# Nanobody variants against an XdhC-CoxI domain-containing protein

Target, an XdhC-CoxI domain-containing protein: MRDILPEIEKWQQEGEEIALATVVRASGSAPRPVGAKLAVTASGRMVGSVSGGCVEGAVFETAREVIKTGQPQLVHYGISDEMAWDVGLSCGGQIDVFIEKLV

Starting nanobody: QWQLVESGGGLVQAGGSLRLSCTASGFTFDSSLMGWYRQTAGNEREWVAFISDGGLTFYADSVKGRFTISRDNAKNTVYLQMNSLKPEDTAVYYCAAFPYGSNGATHWGQGTPVTVSS

Here is the predicted structure of the unmutated complex.
Amino acid sequence: MRDILPEIEKWQQEGEEIALATVVRASGSAPRPVGAKLAVTASGRMVGSVSGGCVEGAVFETAREVIKTGQPQLVHYGISDEMAWDVGLSCGGQIDVFIEKLV
Amino acid sequence: QWQLVESGGGLVQAGGSLRLSCTASGFTFDSSLMGWYRQTAGNEREWVAFISDGGLTFYADSVKGRFTISRDNAKNTVYLQMNSLKPEDTAVYYCAAFPYGSNGATHWGQGTPVTVSS
């Protein structure tokens, strides 16, 4: 959180709508630990990471939905060897991510 | 079969406090993510609070600073301490459990009604 907070505060001062994704459960070879965060703006800016690149695109799309609706989502991502191959990363395991709109 | 049983609801005056409890059985509570939701007549369920299996907590803006979610894994119980209650908090409160799975069914309790009088 502290490593991304300055950027979040800047975006809030600019009037951006922001979603915050937090890893709330991780198992297997998940690349980021529980507590890892990714902040996303409606305009498409991002800071932080929840999966080291493996599912950030899917998380981003869900985060934009959360910004639009205002309703948080708890989403499960299974990170397979096939997904890691598609993005060229060594990712594995499973994560649950809680995605909420910041006010 | 799994069960979630809420308790602690009731009638309270504005400014008062209630503590809701939700006791789980029939699934592994220690690894389950838990939450509280609420619903008024004619509306969709509204998220209130969420707690991870490791104790990370999250709150809806409308309840931040007034409500506290906690868990006691030895008792298979999640709690919602509700302070400084407002008439707008009147709802049926539901306990929710979230097992692993991309399409995993959320486990819902039967609900406990809370009425906050002005």

The site lay mostly on the target's β-strands, where a hydrophobic patch of V24, L74 and F98 adjoined the charged R25 and D96. Nanobody F50 and F58 in CDR2 covered the patch, with framework W47 alongside. In CDR1, L33 lay against target L74 and D96, and the S31 backbone hydrogen-bonded to target R25. The nanobody's own F98, in CDR3, met target L74.

Numbering is sequential along each chain and follows no antibody scheme, and residues below are the nanobody's unless marked as the target's. All structures and binding effects were computed estimates, with nothing measured. Each mutant was made from the best design so far, called the parent.

Mutant 1. With L56Y and F98W, the complex was predicted to be less stable than the parent's. L56 in CDR2 had rested on target V34, and F98 on target L74. The mutant could not be placed reliably; either larger ring may have crowded the interface.

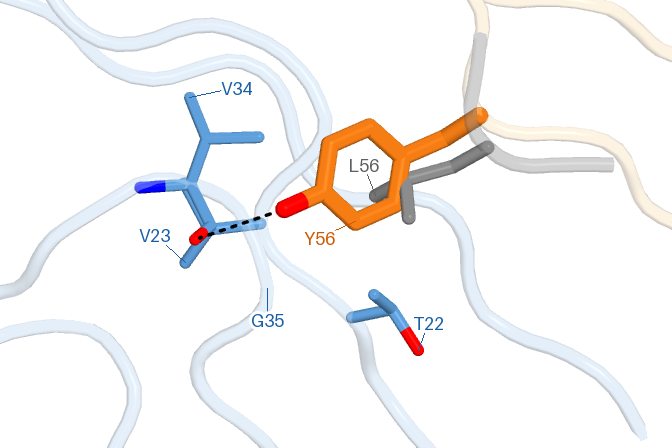
L56Y near target T22, V23, V34 and G35, with the old side chain gray, the new one orange and target residues blue. Dashes in these pictures mark polar contacts in a single prediction; the text follows the consensus of the predictions, so the two can differ.

Mutant 2. F98H won on predicted affinity and became the parent. Histidine kept the packing on target L74 and added a backbone hydrogen bond to target R25. The smaller ring perhaps let the main chain settle into a better position.

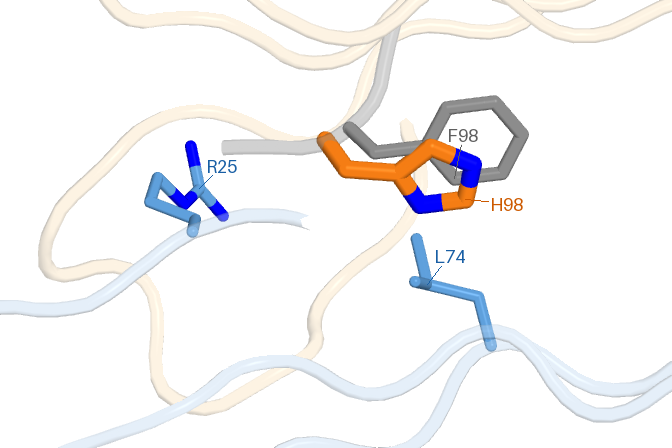
F98H with target R25 and L74.

Mutant 3. The F50I mutant was modelled as a far weaker binder than the parent. F50 had spanned target V24, L74 and F98, and no convincing complex emerged without it. A shorter, branched side chain probably could not cover that patch as the flat ring did.

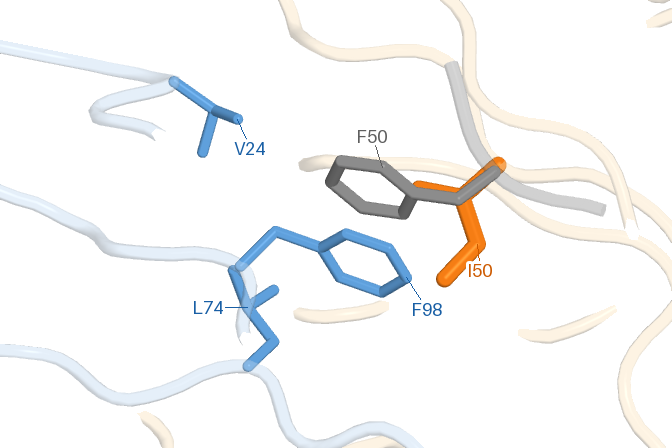
F50I with target V24, L74 and F98.

Mutant 4. For S32Y with L33D, predicted binding strength shrank. S32 had only grazed target R25, whereas L33 had lain against target R25, L74 and D96. The new pose was uncertain, but a carboxylate beside target D96 is a plausible liability.

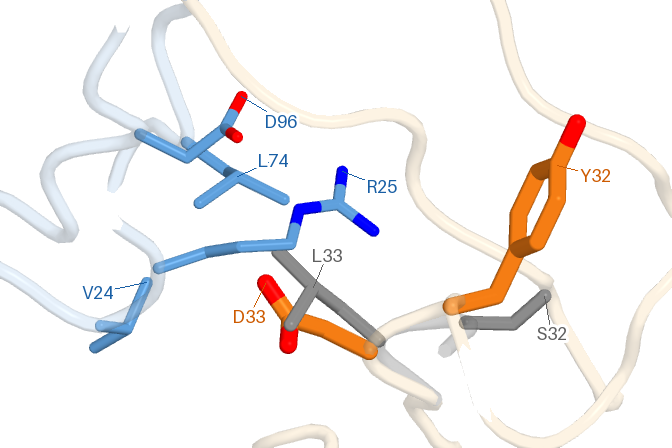
L33D and S32Y, overlaid on the parent's pose, with target V24, R25, L74 and D96.

Mutant 5. The computed effect of S31G was a reduction in binding. The backbone hydrogen bond to target R25 disappeared, perhaps because glycine loosened CDR1. New bonds from N103 and G104 to the backbone of target H76 and L74 apparently did not compensate.

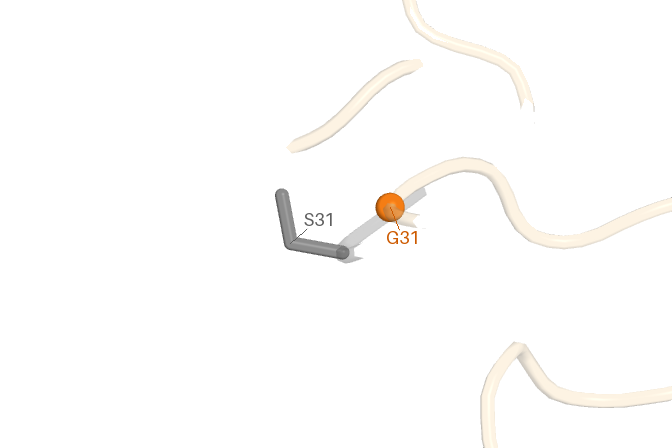
S31G in close-up.

Mutant 6. With D30T and S32Y, the complex was predicted to be far more stable, and both were carried forward. D30 had made no lasting contact, but the T30 backbone took over from S31 in bonding to target R25. Y32 had no steady partner. L33 moved from target R25 and D96 to target F98, L56 gained target V24, and Y100 gained target D96. This suggests a broader resettling, which cannot be assigned to either edit alone.

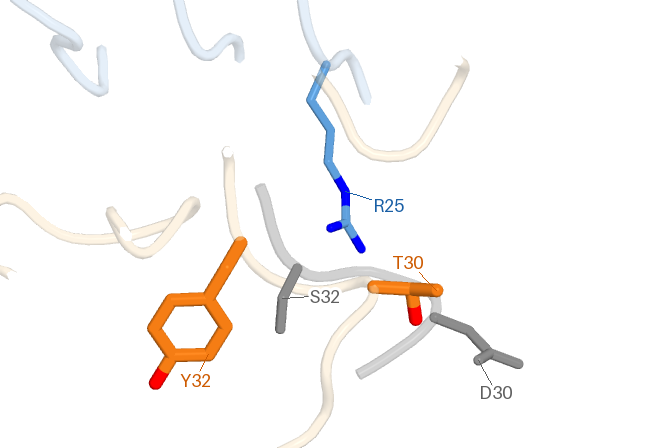
D30T and S32Y beside target R25.

Mutant 7. S52Y with P99F lost heavily to the parent on predicted affinity. S52 in CDR2 had sat against target V24, and P99 in CDR3 had brushed target L74. With no dependable pose, crowding at 52 and lost loop rigidity at 99 both remained guesses.

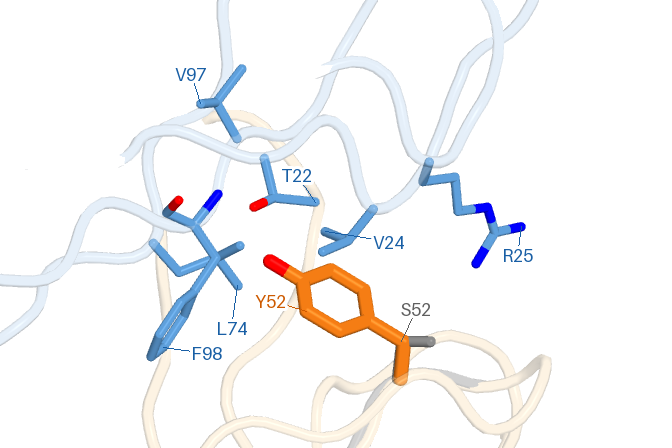
S52Y, overlaid on the parent's pose, near target V24, R25, L74 and F98.

Mutant 8. The L33H mutant was modelled as a roughly equivalent binder, so the parent stayed. Histidine kept target L74, exchanged target F98 for R25, and hydrogen-bonded to target D96. The backbone bonds from T30 to target R25 and G101 to target D96 vanished, while S31 regained its bond and W47 and F50 added packing. The trades seemed to cancel.

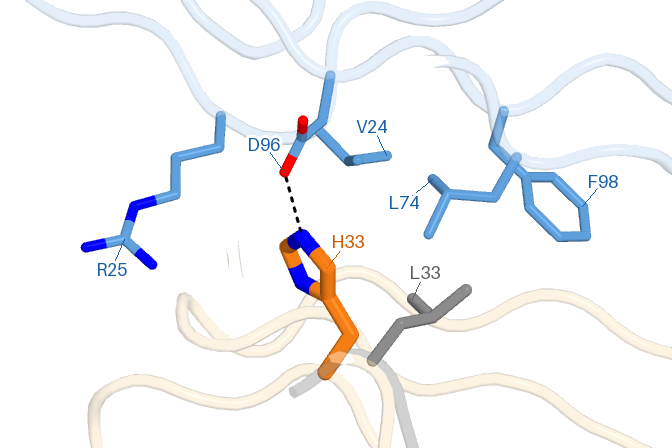
L33H among target V24, R25, L74, D96 and F98.

Mutant 9. For T30G with D53L, expected binding strength fell sharply. T30 had bonded to target R25, and D53 in CDR2 had skimmed target V24 and R25. The mutant had no trustworthy pose; a looser CDR1 or the loss of an acid near the arginine could have been responsible.

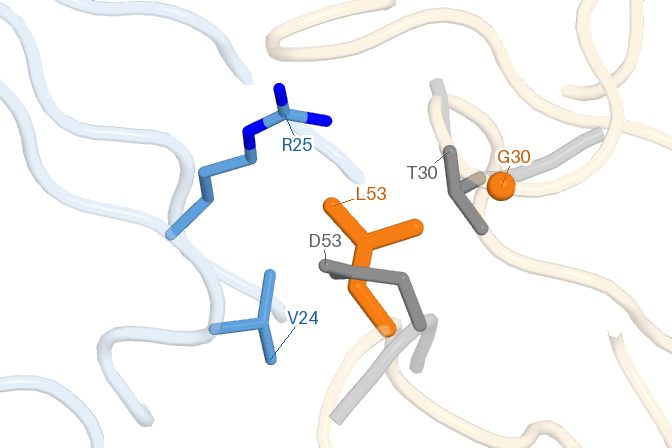
D53L and T30G, overlaid on the parent's pose, with target V24 and R25.

Mutant 10. The predicted effect of T30E with N103E was a large reduction in binding. Both positions had supplied hydrogen bonds, T30 to target R25 and N103 to the backbone of target H76. The mutant could not be positioned with confidence, leaving the cause unresolved.

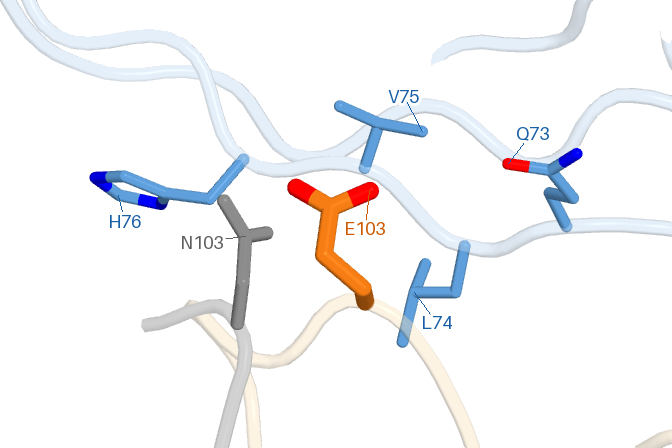
N103E beside target Q73, L74, V75 and H76.

Mutant 11. With Y100F, the modelled complex was far less stable. Y100 in CDR3 had lain across target R25, L74 and D96. Phenylalanine left target L74 and extended to target S27, H76, Q94 and I95, while T30 lost its bond and L33 left target F98. The hydroxyl may have held the ring in place at this polar edge; touching more residues was no substitute.

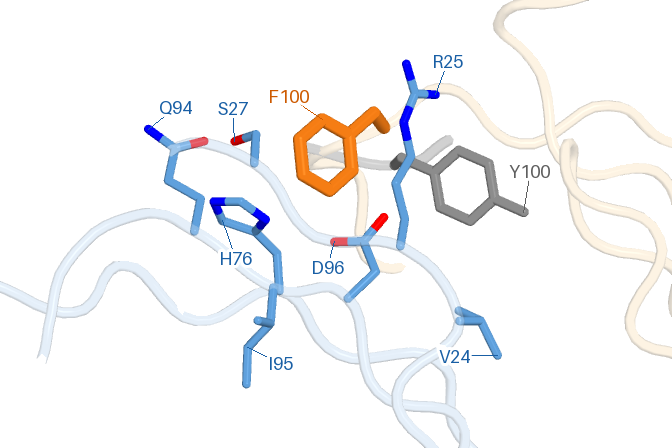
Y100F among target R25, S27, H76, Q94, I95 and D96.

Mutant 12. N103R lost to the parent on predicted affinity. Arginine bonded to target Q73 in place of the target H76 backbone, and T30 released target R25. The longer side chain may have shifted the nanobody in reaching its new partner.

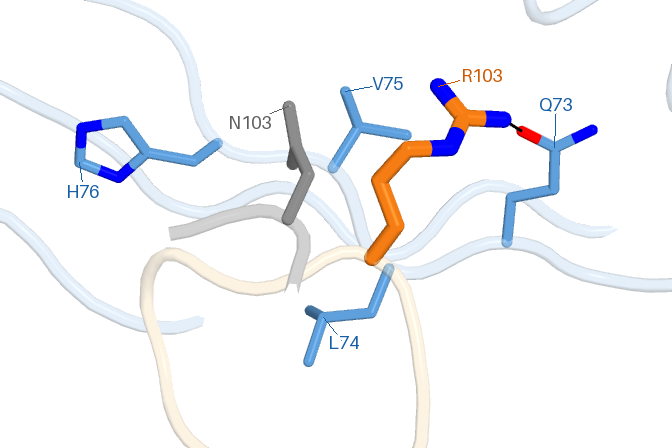
N103R beside target Q73, L74, V75 and H76.

Mutant 13. The D53G mutant was predicted to be a far weaker binder, and its pose was unreliable. The light contact of D53 with target V24 and R25 did not explain so large a loss. Its charge may have complemented the arginine, or glycine may have unsettled the CDR2 turn.

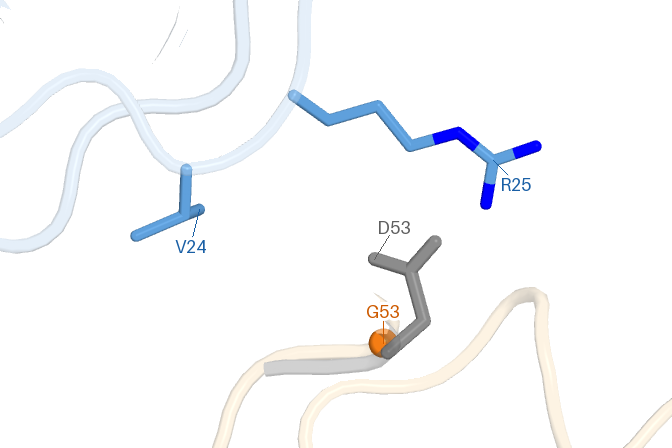
D53G, overlaid on the parent's pose, with target V24 and R25.

Mutant 14. For L33F with G101N, computed binding strength dropped steeply. F33 kept target L74 but traded target F98 for V24, R25 and D96. N101 only grazed target H76 and D96, without glycine's backbone bond to the latter, and the T30 bond also went. Extra bulk at either position could have been the cause.

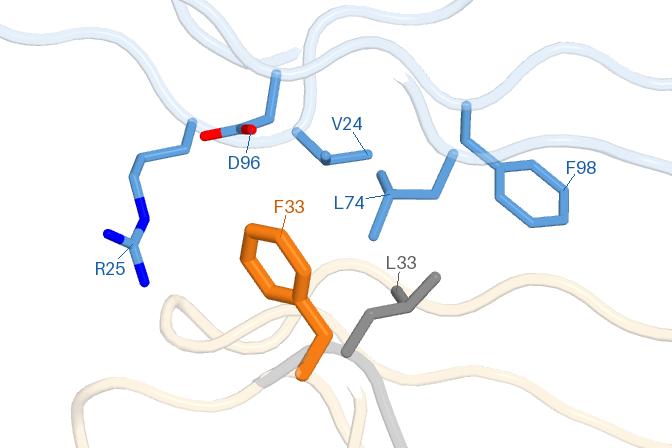
L33F among target V24, R25, L74, D96 and F98.

Mutant 15. The predicted effect of S31N with S102N was an improvement, and this mutant became the parent. N31 hydrogen-bonded to target R25, which serine had by then only brushed. N102 gave up a faint contact with target H76, and N103 lost its bond there. The contacts pointed to N31, though neither edit was tested alone.

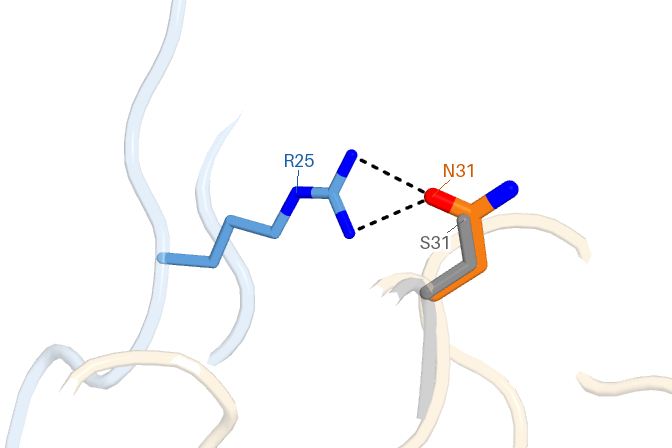
S31N beside target R25.

Mutant 16. With N31D and Y100L, the complex was expected to be far less stable. D31 scarcely reached target R25 despite its opposite charge, and L100 retained target R25 but lost L74 and D96. L33 and S52 also slipped off target F98 and V24. The missing hydrogen bond and the missing ring may both have mattered.

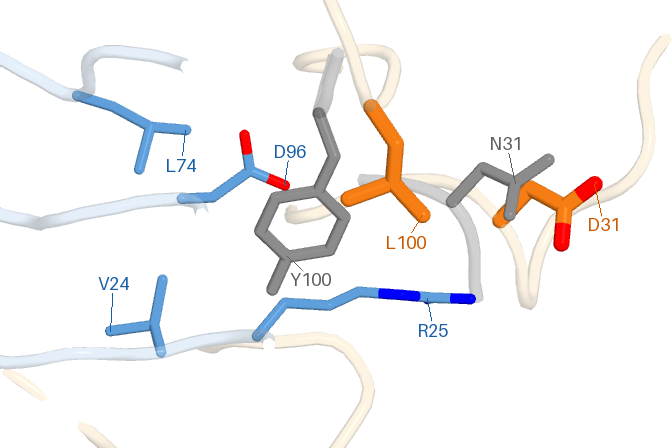
Y100L and N31D with target V24, R25, L74 and D96.

Mutant 17. N31E with L56Q lost by a wide margin on predicted affinity. E31 replaced the hydrogen bond to target R25 with a salt bridge, and Q56 stayed on target V24 while bonding to the target V23 backbone. T30 lost its bond, but the contacts did not readily explain the drop. Stripping water from the new polar groups may have cost more than they returned.

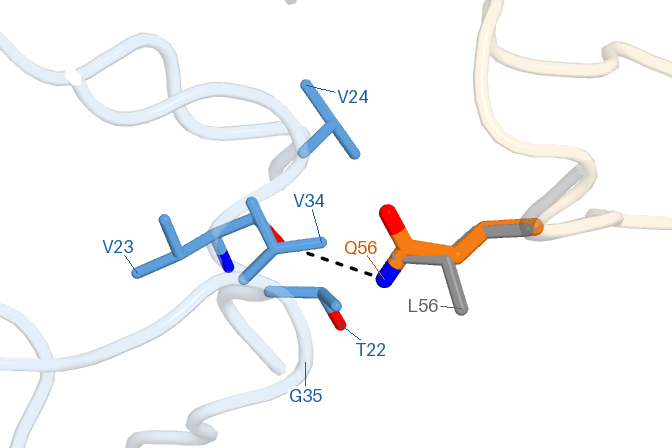
L56Q near target T22, V23, V24, V34 and G35.

The best design was mutant 15, which carried D30T, S31N, S32Y, F98H and S102N. It had a confidently modelled interface and was predicted to bind far better than the start.

Final nanobody: QWQLVESGGGLVQAGGSLRLSCTASGFTFTNYLMGWYRQTAGNEREWVAFISDGGLTFYADSVKGRFTISRDNAKNTVYLQMNSLKPEDTAVYYCAAHPYGNNGATHWGQGTPVTVSS

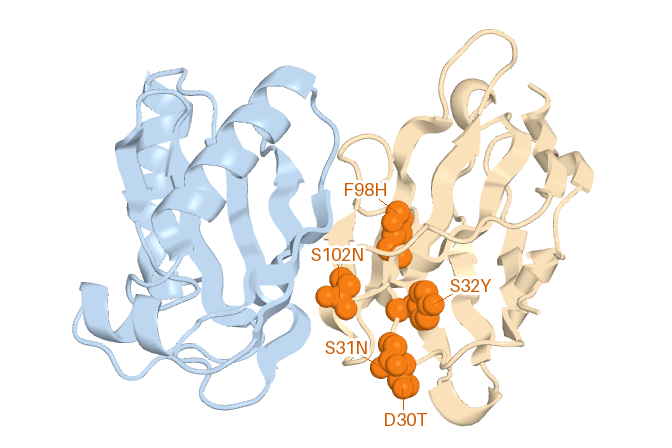
The final complex, with the target pale blue, the nanobody pale orange and side chains that differ from the start as orange spheres.

The predictions favored hydrophobic cover for target V24, L74 and F98, supplied by L33, F50, L56 and F58, with a small S52 alongside and W47 and D61 on target P72 and V103. Position 50 appeared to need its ring, whereas 33 tolerated histidine. At target R25 and D96, they favored well-placed neutral groups: the T30 and G101 backbones, asparagine at 31, and tyrosine with its hydroxyl at 100. Aspartate at 53 and histidine at 98 were also preferred, though neither was a main contact in the final model.

The predictions argued against glycine at 31 or 53 and arginine at 103. Less certainly, since these edits came in pairs, they also disfavored acids at 30, 31, 33 or 103 and added bulk at 52 or 101, even where an acid seemed a natural partner for target R25.